Tuning an antibody against a bacterial carrier domain

One serine stands out on this carrier domain-containing protein from Burkholderiaceae. It sits at the start of a helix, between an aspartate and an isoleucine, in the kind of motif where carrier domains typically hold their phosphopantetheine arm. Around it, hydrophobic side chains mingle with acidic ones.

The target sequence was: MPGFGSIASPSSGVTYERKKTFTTMNELDTELASLIIGELDIADLKLEDVSADTPLYGDGFGLDSIDILEIALLVSRKYGVELRSDNPDNKTIFASLGSLAAYVAANRTR

The starting binder was an antibody Fv: VH: QVQLVQSGAEVKKPGSSVKVSCKASGGSFDFSYDHWVRQAPGQGLEWMGGIMADVDMTDYNQRFKGRVTITADESTSTAYMELSSLRSEDTAVYYCARSDLESDSRAALLYWGQGTLVTVSS VL: DIVMTQTPLSLSVTPGQPASISCRSSQSFKYKRRNQRRHWYLQKPGQSPQLLIYFISNRASGVPDRFSGSGSGTDFTLKISRVEAEDVGVYYCMQNAKGLFTFGQGTKLEIK

Backbone model:
């Protein structure tokens, strides 16, 4: 008899999946991610590992406050978007890739 | 070109506070990072902190945390640094400096004030 | 905390001869562009500091081409190809790679 020991895997009792829902990236999200990765030379971050929910700070792109201001300048020039220090929404705008992209989409002039 | 002009020299007693001003002409706080750097007699440069008035954010050197307050008044184009609980070792020249984030030098300290001597003595 | 270590701390140079000042950062960063946030300042006697070189190798406006910068990783260097009397002062390296600004101890350049 064969002959071969096919071992049935024991059922894992519980597998806890991450409960996050990843937002699909549109063309502008992808363009901005490429801009940020390229301009800051972020060698460890691949475009395929980024989503619209990816934070600009911390474990996402890993930007600091100076990086954020530099990106704001590049975005302003590229898309004709006015970015001012007195905008009460700045913290929300720069929270994630998608939040920056949504702001650009709504306010761009070029 | 941006010119930074600081308030005049001060003589202070230990335990008091000092507030140094830095007025900019030829520029605004837009995309600006305004720094404070001190230099004790015969010593090197020590960054104290800075302010990005555009986004109302301040950063402090941990060495000074709790004693330094940096603010800006956009209507007068003036930045301020206040150092409290003064000690004799706080005797130094205090410089303001400005980074122009739109320039090629980005956050490098591009423009410098003339310095303000603060002397702390009994 | 990042420490910037300059070598030498003092330098005495015959006019017309070259000079070299080294700066070493105590750490490097994951993001390559952050490792490029390294600059040189000159403080001439009785003056405020002035920006000399930014991002390792770019001369600030008005800086003569006898000044050059280079470096990679944690090490970067300022060179003066032919020292002149006006070059006397204290040279500081500085980094601003992560929201903090850290100067080296300074290198005093004198003419002998």
């Amino acid at each position: 008899m064969p002959g071969f020991g096919s071992i049935a895997s024991p059922s894992s009792g519980v597998t806890y999946e991450r409960k996050k829902t990843f937002t699909t990236m549109n063309e502008l999200d992808t363009e901005l991610a490429s801009l940020i990765i390229g301009e800051l030379d972020i060698a460890d971050l691949k475009l395929e590992d980024v989503s619209a929910d990816t934070p600009l700070y911390g474990d996402g792109f890993g930007l600091d406050s100076i990086d954020i201001l530099e990106i704001a300048l590049l975005v302003s020039r590229k898309y004709g978007v006015e970015l001012r220090s007195d905008n009460p929404d700045n913290k929300t705008i720069f929270a994630s890739l998608g939040s920056l992209a949504a702001y650009v989409a709504a306010n761009r002039t070029r | 070109q941006v010119q930074l002009v600081q308030s005049g020299a001060e003589v202070k007693k230990p335990g008091s506070s000092v507030k140094v001003s830095c007025k900019a002409s030829g520029g605004s706080f837009d995309f600006s990072y305004d720094h404070w750097v001190r230099q004790a007699p015969g010593q090197g440069l020590e960054w104290m902190g800075g302010i990005m008035a555009d986004v109302d954010m301040t950063d402090y050197n941990q060495r000074f945390k709790g004693r330094v307050t940096i603010t800006a008044d956009e209507s007068t184009s003036t930045a301020y640094m206040e150092l409290s609980s003064l000690r004799s070792e706080d005797t130094a020249v205090y410089y303001c400096a400005r980074s122009d984030l739109e320039s090629d030098s980005r956050a490098a300290l591009l423009y410098w004030g003339q310095g303000t001597l603060v002397t702390v003595s009994s | 905390d990042i420490v910037m270590t300059q070598t030498p701390l003092s330098l005495s140079v015959t006019p017309g001869q070259p000079a070299s000042i080294s700066c070493r950062s105590s750490q490097s960063f994951k993001y390559k562009r952050r490792n490029q946030r390294r600059h040189w300042y000159l403080q001439k006697p009785g003056q405020s500091p002035q920006l000399l070189i930014y991002f390792i190798s770019n001369r600030a406006s008005g800086v003569p081409d006898r000044f050059s910068g280079s470096g990679s990783g944690t090490d970067f260097t300022l060179k003066i190809s032919r020292v002149e009397a006006e070059d006397v002062g204290v040279y500081y390296c500085m980094q601003n790679a992560k929201g903090l600004f850290t100067f080296g101890q300074g290198t005093k350049l004198e003419i002998k």

Every effect on binding described here was a computational judgment of a predicted structure, and neither structures nor outcomes were measured. Binder residues carry H: for the heavy chain or L: for the light chain, and target residues have no prefix. Numbering runs sequentially along each chain, without an antibody numbering scheme. Each mutant was built on, and compared with, the best design so far, called the template.

The H:V55S mutant was predicted to keep its affinity. In CDR-H2, the valine had rested against L69 on the target helix, whereas serine only grazed S85 and D86. The pose shifted and H:M57 met S65, which may have offset the lost hydrophobic contact. The starting design remained the template.

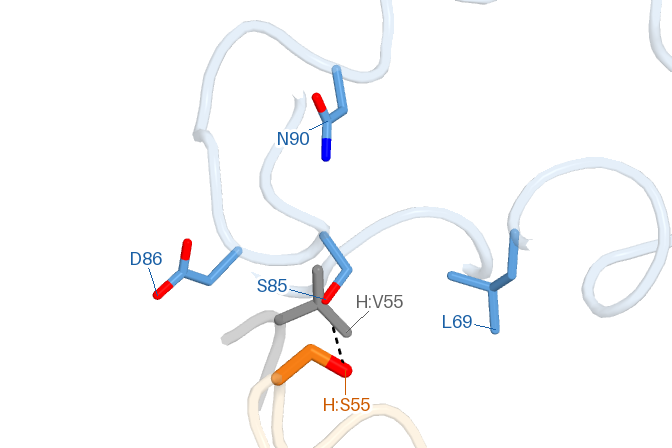
H:V55S beside L69, S85, D86 and N90, with the old side chain in gray, the new one in orange and target residues in blue. The close-ups each come from a single predicted structure, whose polar contacts are dashed; the text follows the consensus of the predictions, so the two can differ.

H:F31N was likely a setback. This CDR-H1 phenylalanine had leaned on L73, and with asparagine in its place the binder could not be positioned reliably. A small polar amide is a poor substitute for a ring against leucine, though without a trustworthy structure that explanation was only an inference. The mutation was dropped.

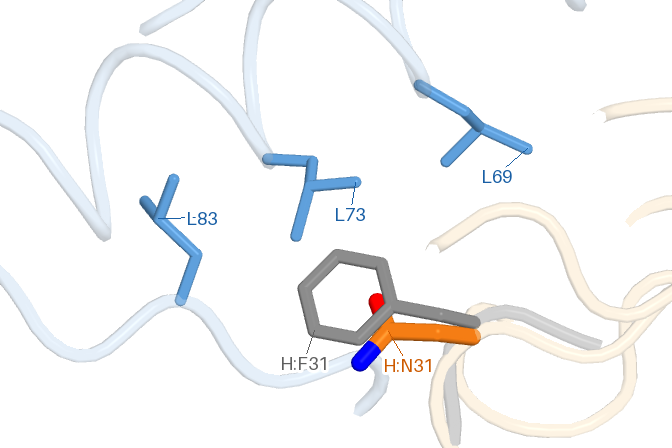
H:F31N laid onto the earlier design's pose, near L69, L73 and L83.

Here was the deal with H:D54S: it was expected to bind the target about as well as the template. The CDR-H2 aspartate had made a backbone hydrogen bond to S85, while serine found no lasting partner. That bond apparently counted for little, and the template stayed as it was.

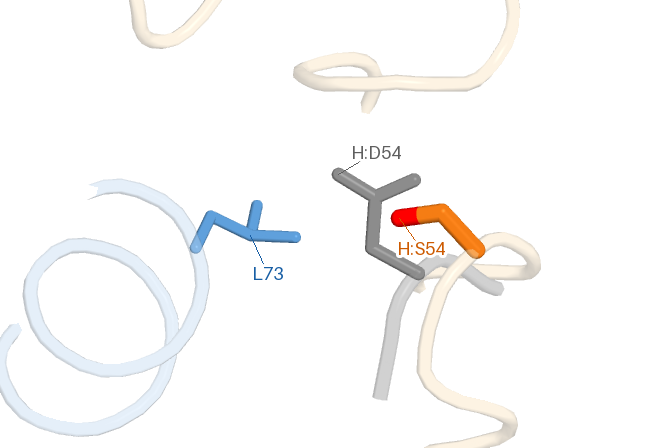
H:D54S near L73, with the old binder laid onto the new pose.

The computed effect of L:K32G on target engagement was negligible. The CDR-L1 lysine had lain against D41, and glycine held no consistent contact. As the pose moved, L:Y31 left G62 and both L:R34 and L:R37 lost their salt bridges to D64, while H:M57 reached S65. The contacts did not explain why those losses cost so little. Lysine was retained.

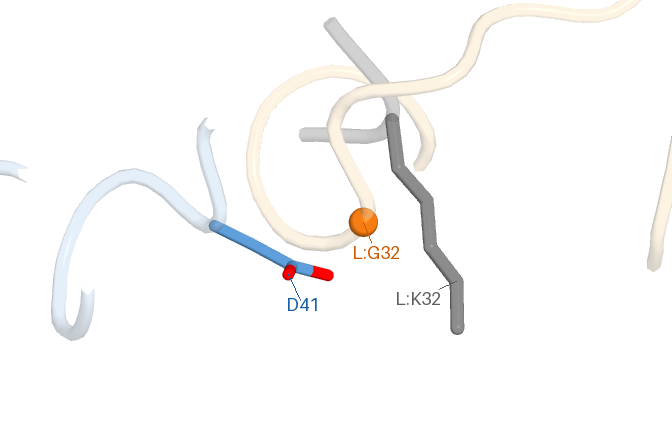
L:K32G next to the target's D41.

Carrying L:K32N, the modelled complex appeared as stable as the template. Asparagine only brushed D41, and the binder again shifted, separating L:Y31 from G62 and breaking the salt bridge between L:R34 and D64. Together with the glycine mutant, this suggested that a positive charge beside D41 was dispensable. The template did not change.

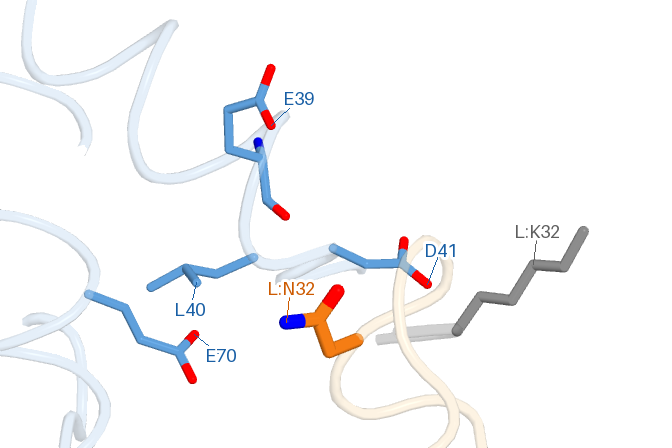
L:K32N among E39, L40, D41 and E70, with the old binder laid onto the new pose.

The L:Y31D mutant gained a great deal of predicted affinity and became the template. The tyrosine had sat against I42 and G62 and hydrogen bonded to the backbone of F61; aspartate lay against D41 instead. The binder moved, bringing H:F29 onto R84 and into backbone hydrogen bonding with S85, while H:F31 left L73 and L:R34 lost its salt bridge to D64. Neighboring aspartates would hardly attract each other, so the benefit plausibly came from removing the bulky ring and letting the heavy chain settle differently.

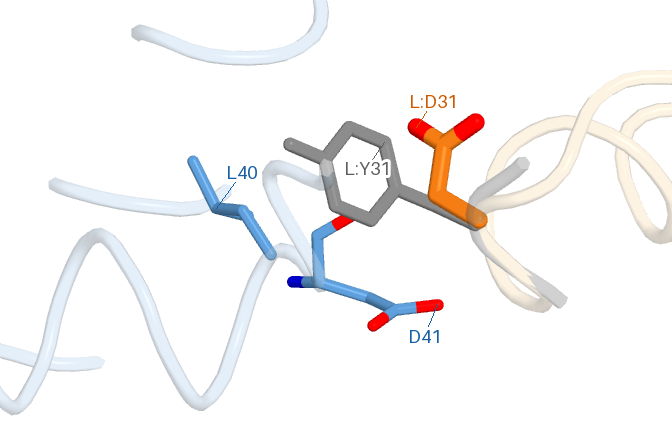
L:Y31D near L40 and D41, with the old binder laid onto the new pose.

L:N96I was likely a major setback. Both asparagine and isoleucine at this CDR-L3 position merely skimmed I66, so the direct contacts offered no explanation. The pose changed, however: H:F29 lost its hold on R84 and S85, while H:F31 met L73, H:M57 met L69 and H:E102 paired with R77. The branched side chain may have disturbed how the loops presented themselves to the target. Asparagine stayed.

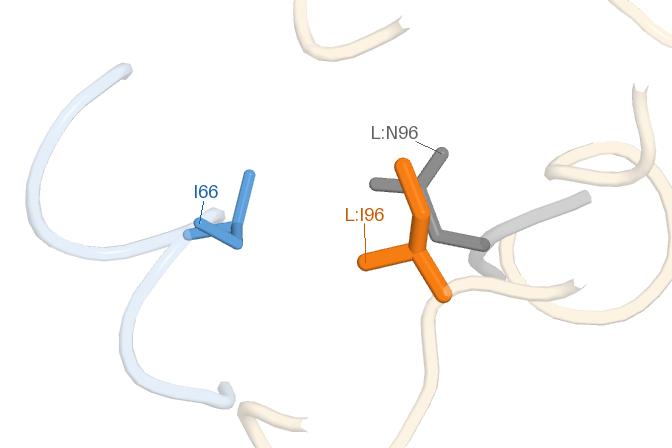
L:N96I beside the target's I66.

With H:M57R, the story was simple: it was predicted to bind better, and it was carried forward. The CDR-H2 methionine had touched the target's Y57 and I68, while arginine kept only Y57. A guanidinium group can interact favorably with an aromatic ring, and a positive charge suits a generally acidic target. Either could have helped, though the contacts alone did not account for the gain.

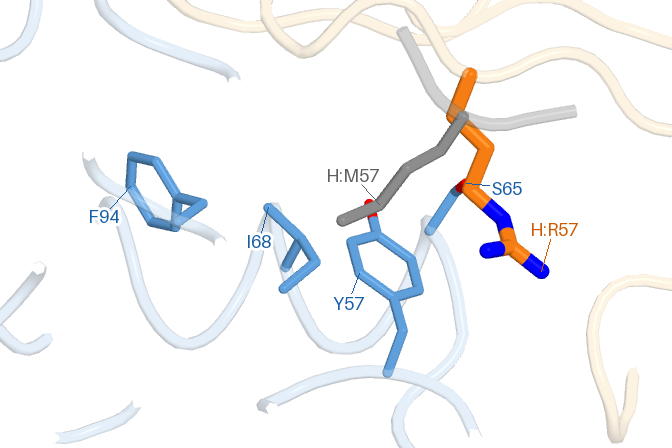
H:M57R with the target's Y57, S65, I68 and F94.

The effect of H:F31N on this newer template was a sharp reduction in predicted target engagement. By now the phenylalanine was nestled among A72, L83, R84, S85, N90 and F94, and the asparagine mutant again gave no dependable placement. The ring seemed to fill a partly hydrophobic pocket, which could explain why losing it hurt more than when it had leaned on L73 alone. Phenylalanine was kept.

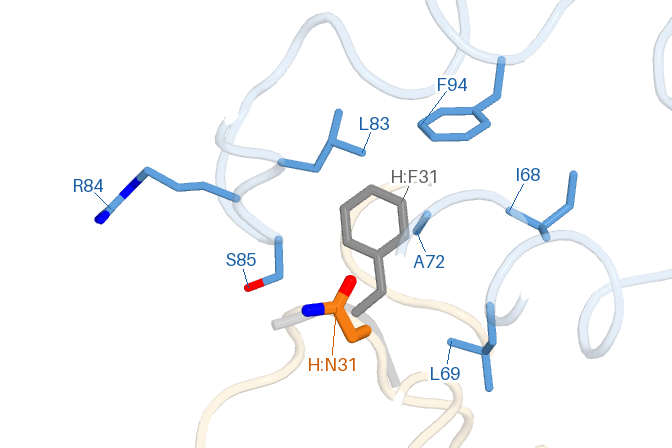
H:F31N laid onto the earlier design's pose, among residues including A72, L83, R84, S85 and F94.

With L:R33Y in place, the computed complex looked about as stable as the template. The CDR-L1 arginine had contacted L40 and formed a salt bridge with D67. Tyrosine preserved the L40 contact and lay against E70, hydrogen bonding to it. Swapping one acidic partner for another looked like an even trade, and the mutation was not adopted.

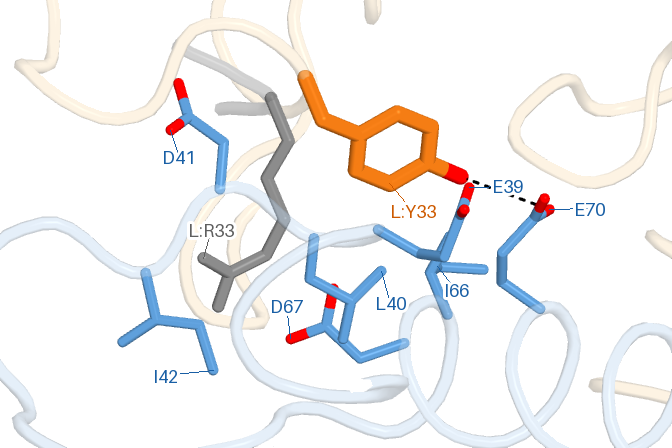
L:R33Y with nearby target residues including L40, D67 and E70.

The L:R34Y mutant was predicted to gain affinity and became the template. Arginine had formed salt bridges with D64 and D67, yet tyrosine made only glancing contact with G62 and D64. Elsewhere, H:L101 in CDR-H3 came against L69, and L:K98 lost a backbone hydrogen bond to D64. Exposed salt bridges often yield little once the cost of shedding water is paid, so the added hydrophobic contact may have outweighed them.

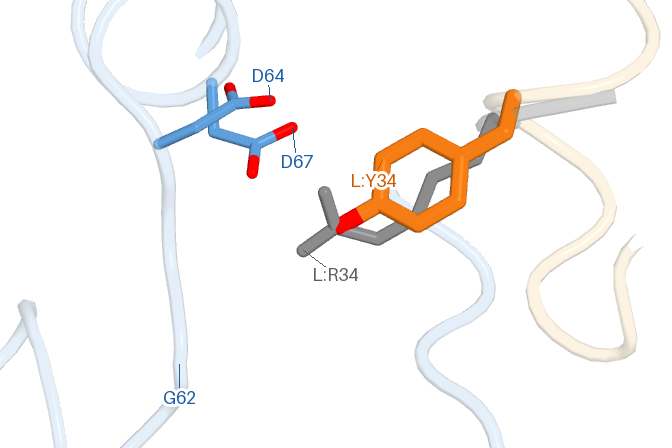
L:R34Y beside G62, D64 and D67.

H:F29Q was likely a wash. The CDR-H1 phenylalanine had rested on R84 and D86; glutamine gave up D86 but kept R84 and the backbone hydrogen bonding to S85. The position appeared to work mostly through its main chain, which either residue could supply. The template was unchanged.

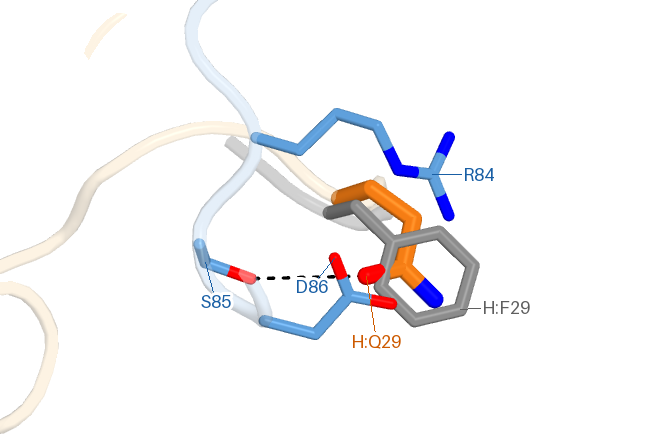
H:F29Q along R84, S85 and D86.

The deal with H:D54S on this template was that predicted binding stayed about the same. Aspartate and serine both sat against S85, so exchanging one small polar group for another altered little, and the negative charge seemed neither to help nor to hurt. The mutation was left behind.

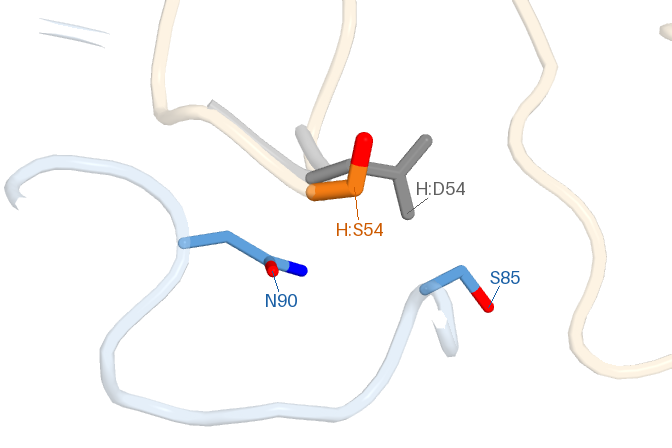
H:D54S near S85 and N90.

The effect of H:D54L was to improve modelled target engagement, making this mutant the template. Where aspartate had met only S85, leucine also reached L69 and F94 and made a backbone hydrogen bond to N90. Nearby, H:D30 took over from H:F29 in contacting R84 and hydrogen bonding to S85. Since serine had removed the charge without benefit, the gain probably came from covering hydrophobic surface.

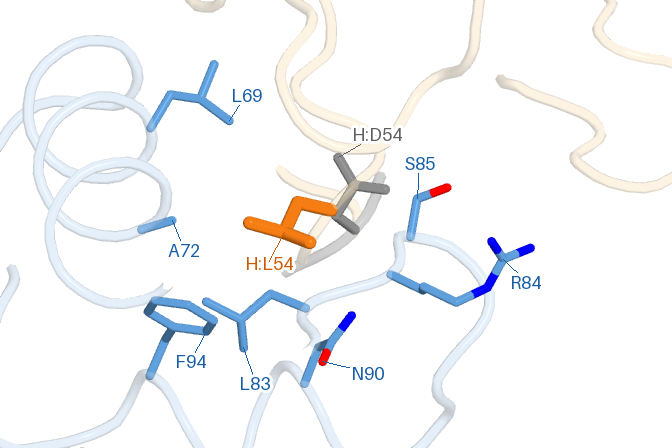
H:D54L among target residues including L69, S85, N90 and F94.

Carrying L:D31G, the predicted complex appeared as stable as the template. The aspartate had by then been hydrogen bonding to the backbone of A43, whereas glycine just grazed D41. L:K32 gained a backbone hydrogen bond to D41, and L:R33 exchanged its packing against L40 and D67 for a hydrogen bond to the backbone of G62. Aspartate stayed, but the tie supported the idea that its main virtue was the absence of the tyrosine ring.

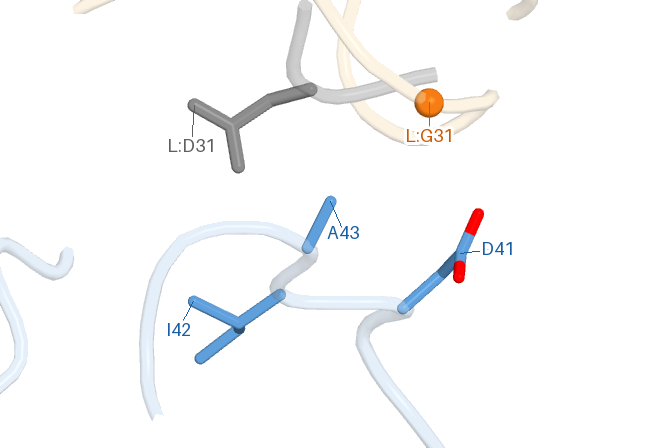
L:D31G beside D41, I42 and A43.

The H:F29N mutant kept its computed affinity. In this template the phenylalanine scarcely reached S85, and asparagine formed a hydrogen bond to it. Such a bond may merely replace one with water, and, as with glutamine, the side chain here seemed to matter little. The template stood.

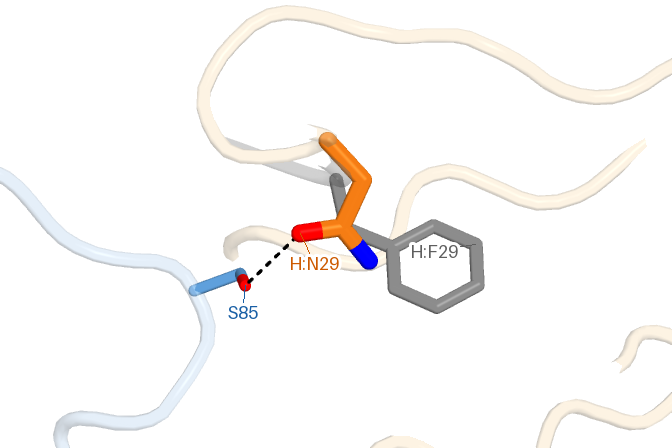
H:F29N next to the target's S85.

L:Y34H was likely neither a gain nor a loss. Tyrosine had lightly touched G62, D64 and D67, and histidine brushed only D64. Neither ring engaged closely, suggesting that the earlier improvement owed more to replacing arginine than to anything specific about tyrosine. The mutation was not kept.

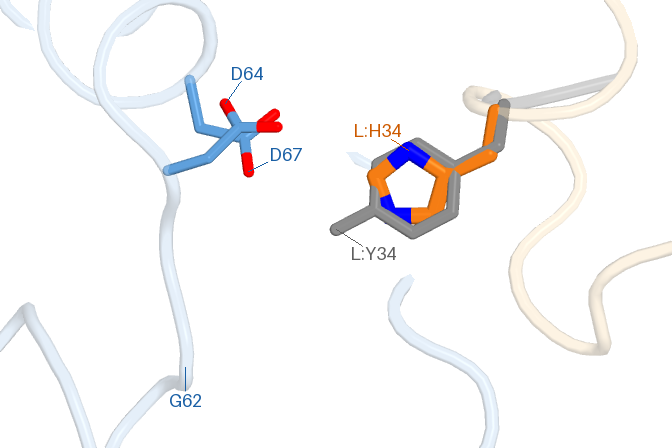
L:Y34H near G62, D64 and D67.

The best design overall was H:D54L/H:M57R/L:Y31D/L:R34Y. It was predicted to bind far better than the start, and its interface was modelled with confidence.

Its sequence was: VH: QVQLVQSGAEVKKPGSSVKVSCKASGGSFDFSYDHWVRQAPGQGLEWMGGIMALVDRTDYNQRFKGRVTITADESTSTAYMELSSLRSEDTAVYYCARSDLESDSRAALLYWGQGTLVTVSS VL: DIVMTQTPLSLSVTPGQPASISCRSSQSFKDKRYNQRRHWYLQKPGQSPQLLIYFISNRASGVPDRFSGSGSGTDFTLKISRVEAEDVGVYYCMQNAKGLFTFGQGTKLEIK

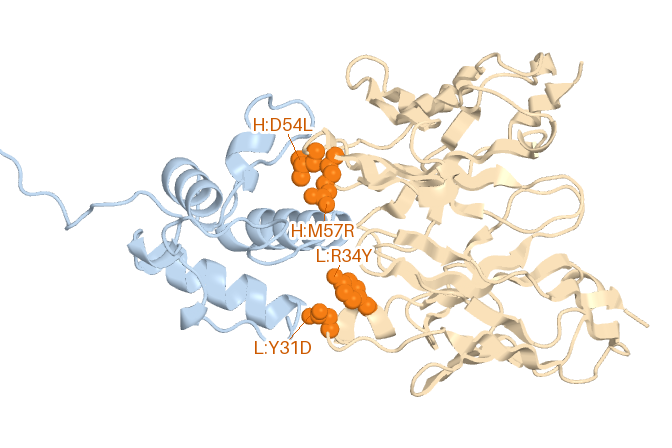
The whole final complex, with the target in pale blue, the binder in pale orange and the side chains that differ from the start as orange spheres.

Above all, the predictions favored hydrophobic heavy-chain residues against the target's helix and the surface beside it. Phenylalanine at H:31 finished against A72, L73 and L83, and leucine at H:54 covered L69 and F94, outperforming the aspartate that serine had only matched. Arginine was preferred to methionine at H:57, where it ended up on Y57 and hydrogen bonded to S65, the motif serine. H:Y33, H:M52, H:L101, H:A107 and L:F101 completed the cover over I66 and L69, although none of them was mutated.

Around that core, the final model paired positive side chains with acids: L:K30 with D44, L:R33 with D67, L:R37 with D64 and D67, and H:R106 with E70. Charge was not rewarded everywhere, though. Tyrosine served as well at L:33, and L:34 favored tyrosine over arginine, with histidine a comparable alternative. L:31 did best with something small, either aspartate or glycine, while H:29, H:55 and L:32 tolerated the replacements tried. The predictions argued against a bulky tyrosine at L:31, against isoleucine in place of the asparagine at L:96, and against trading the H:31 ring for a small polar side chain.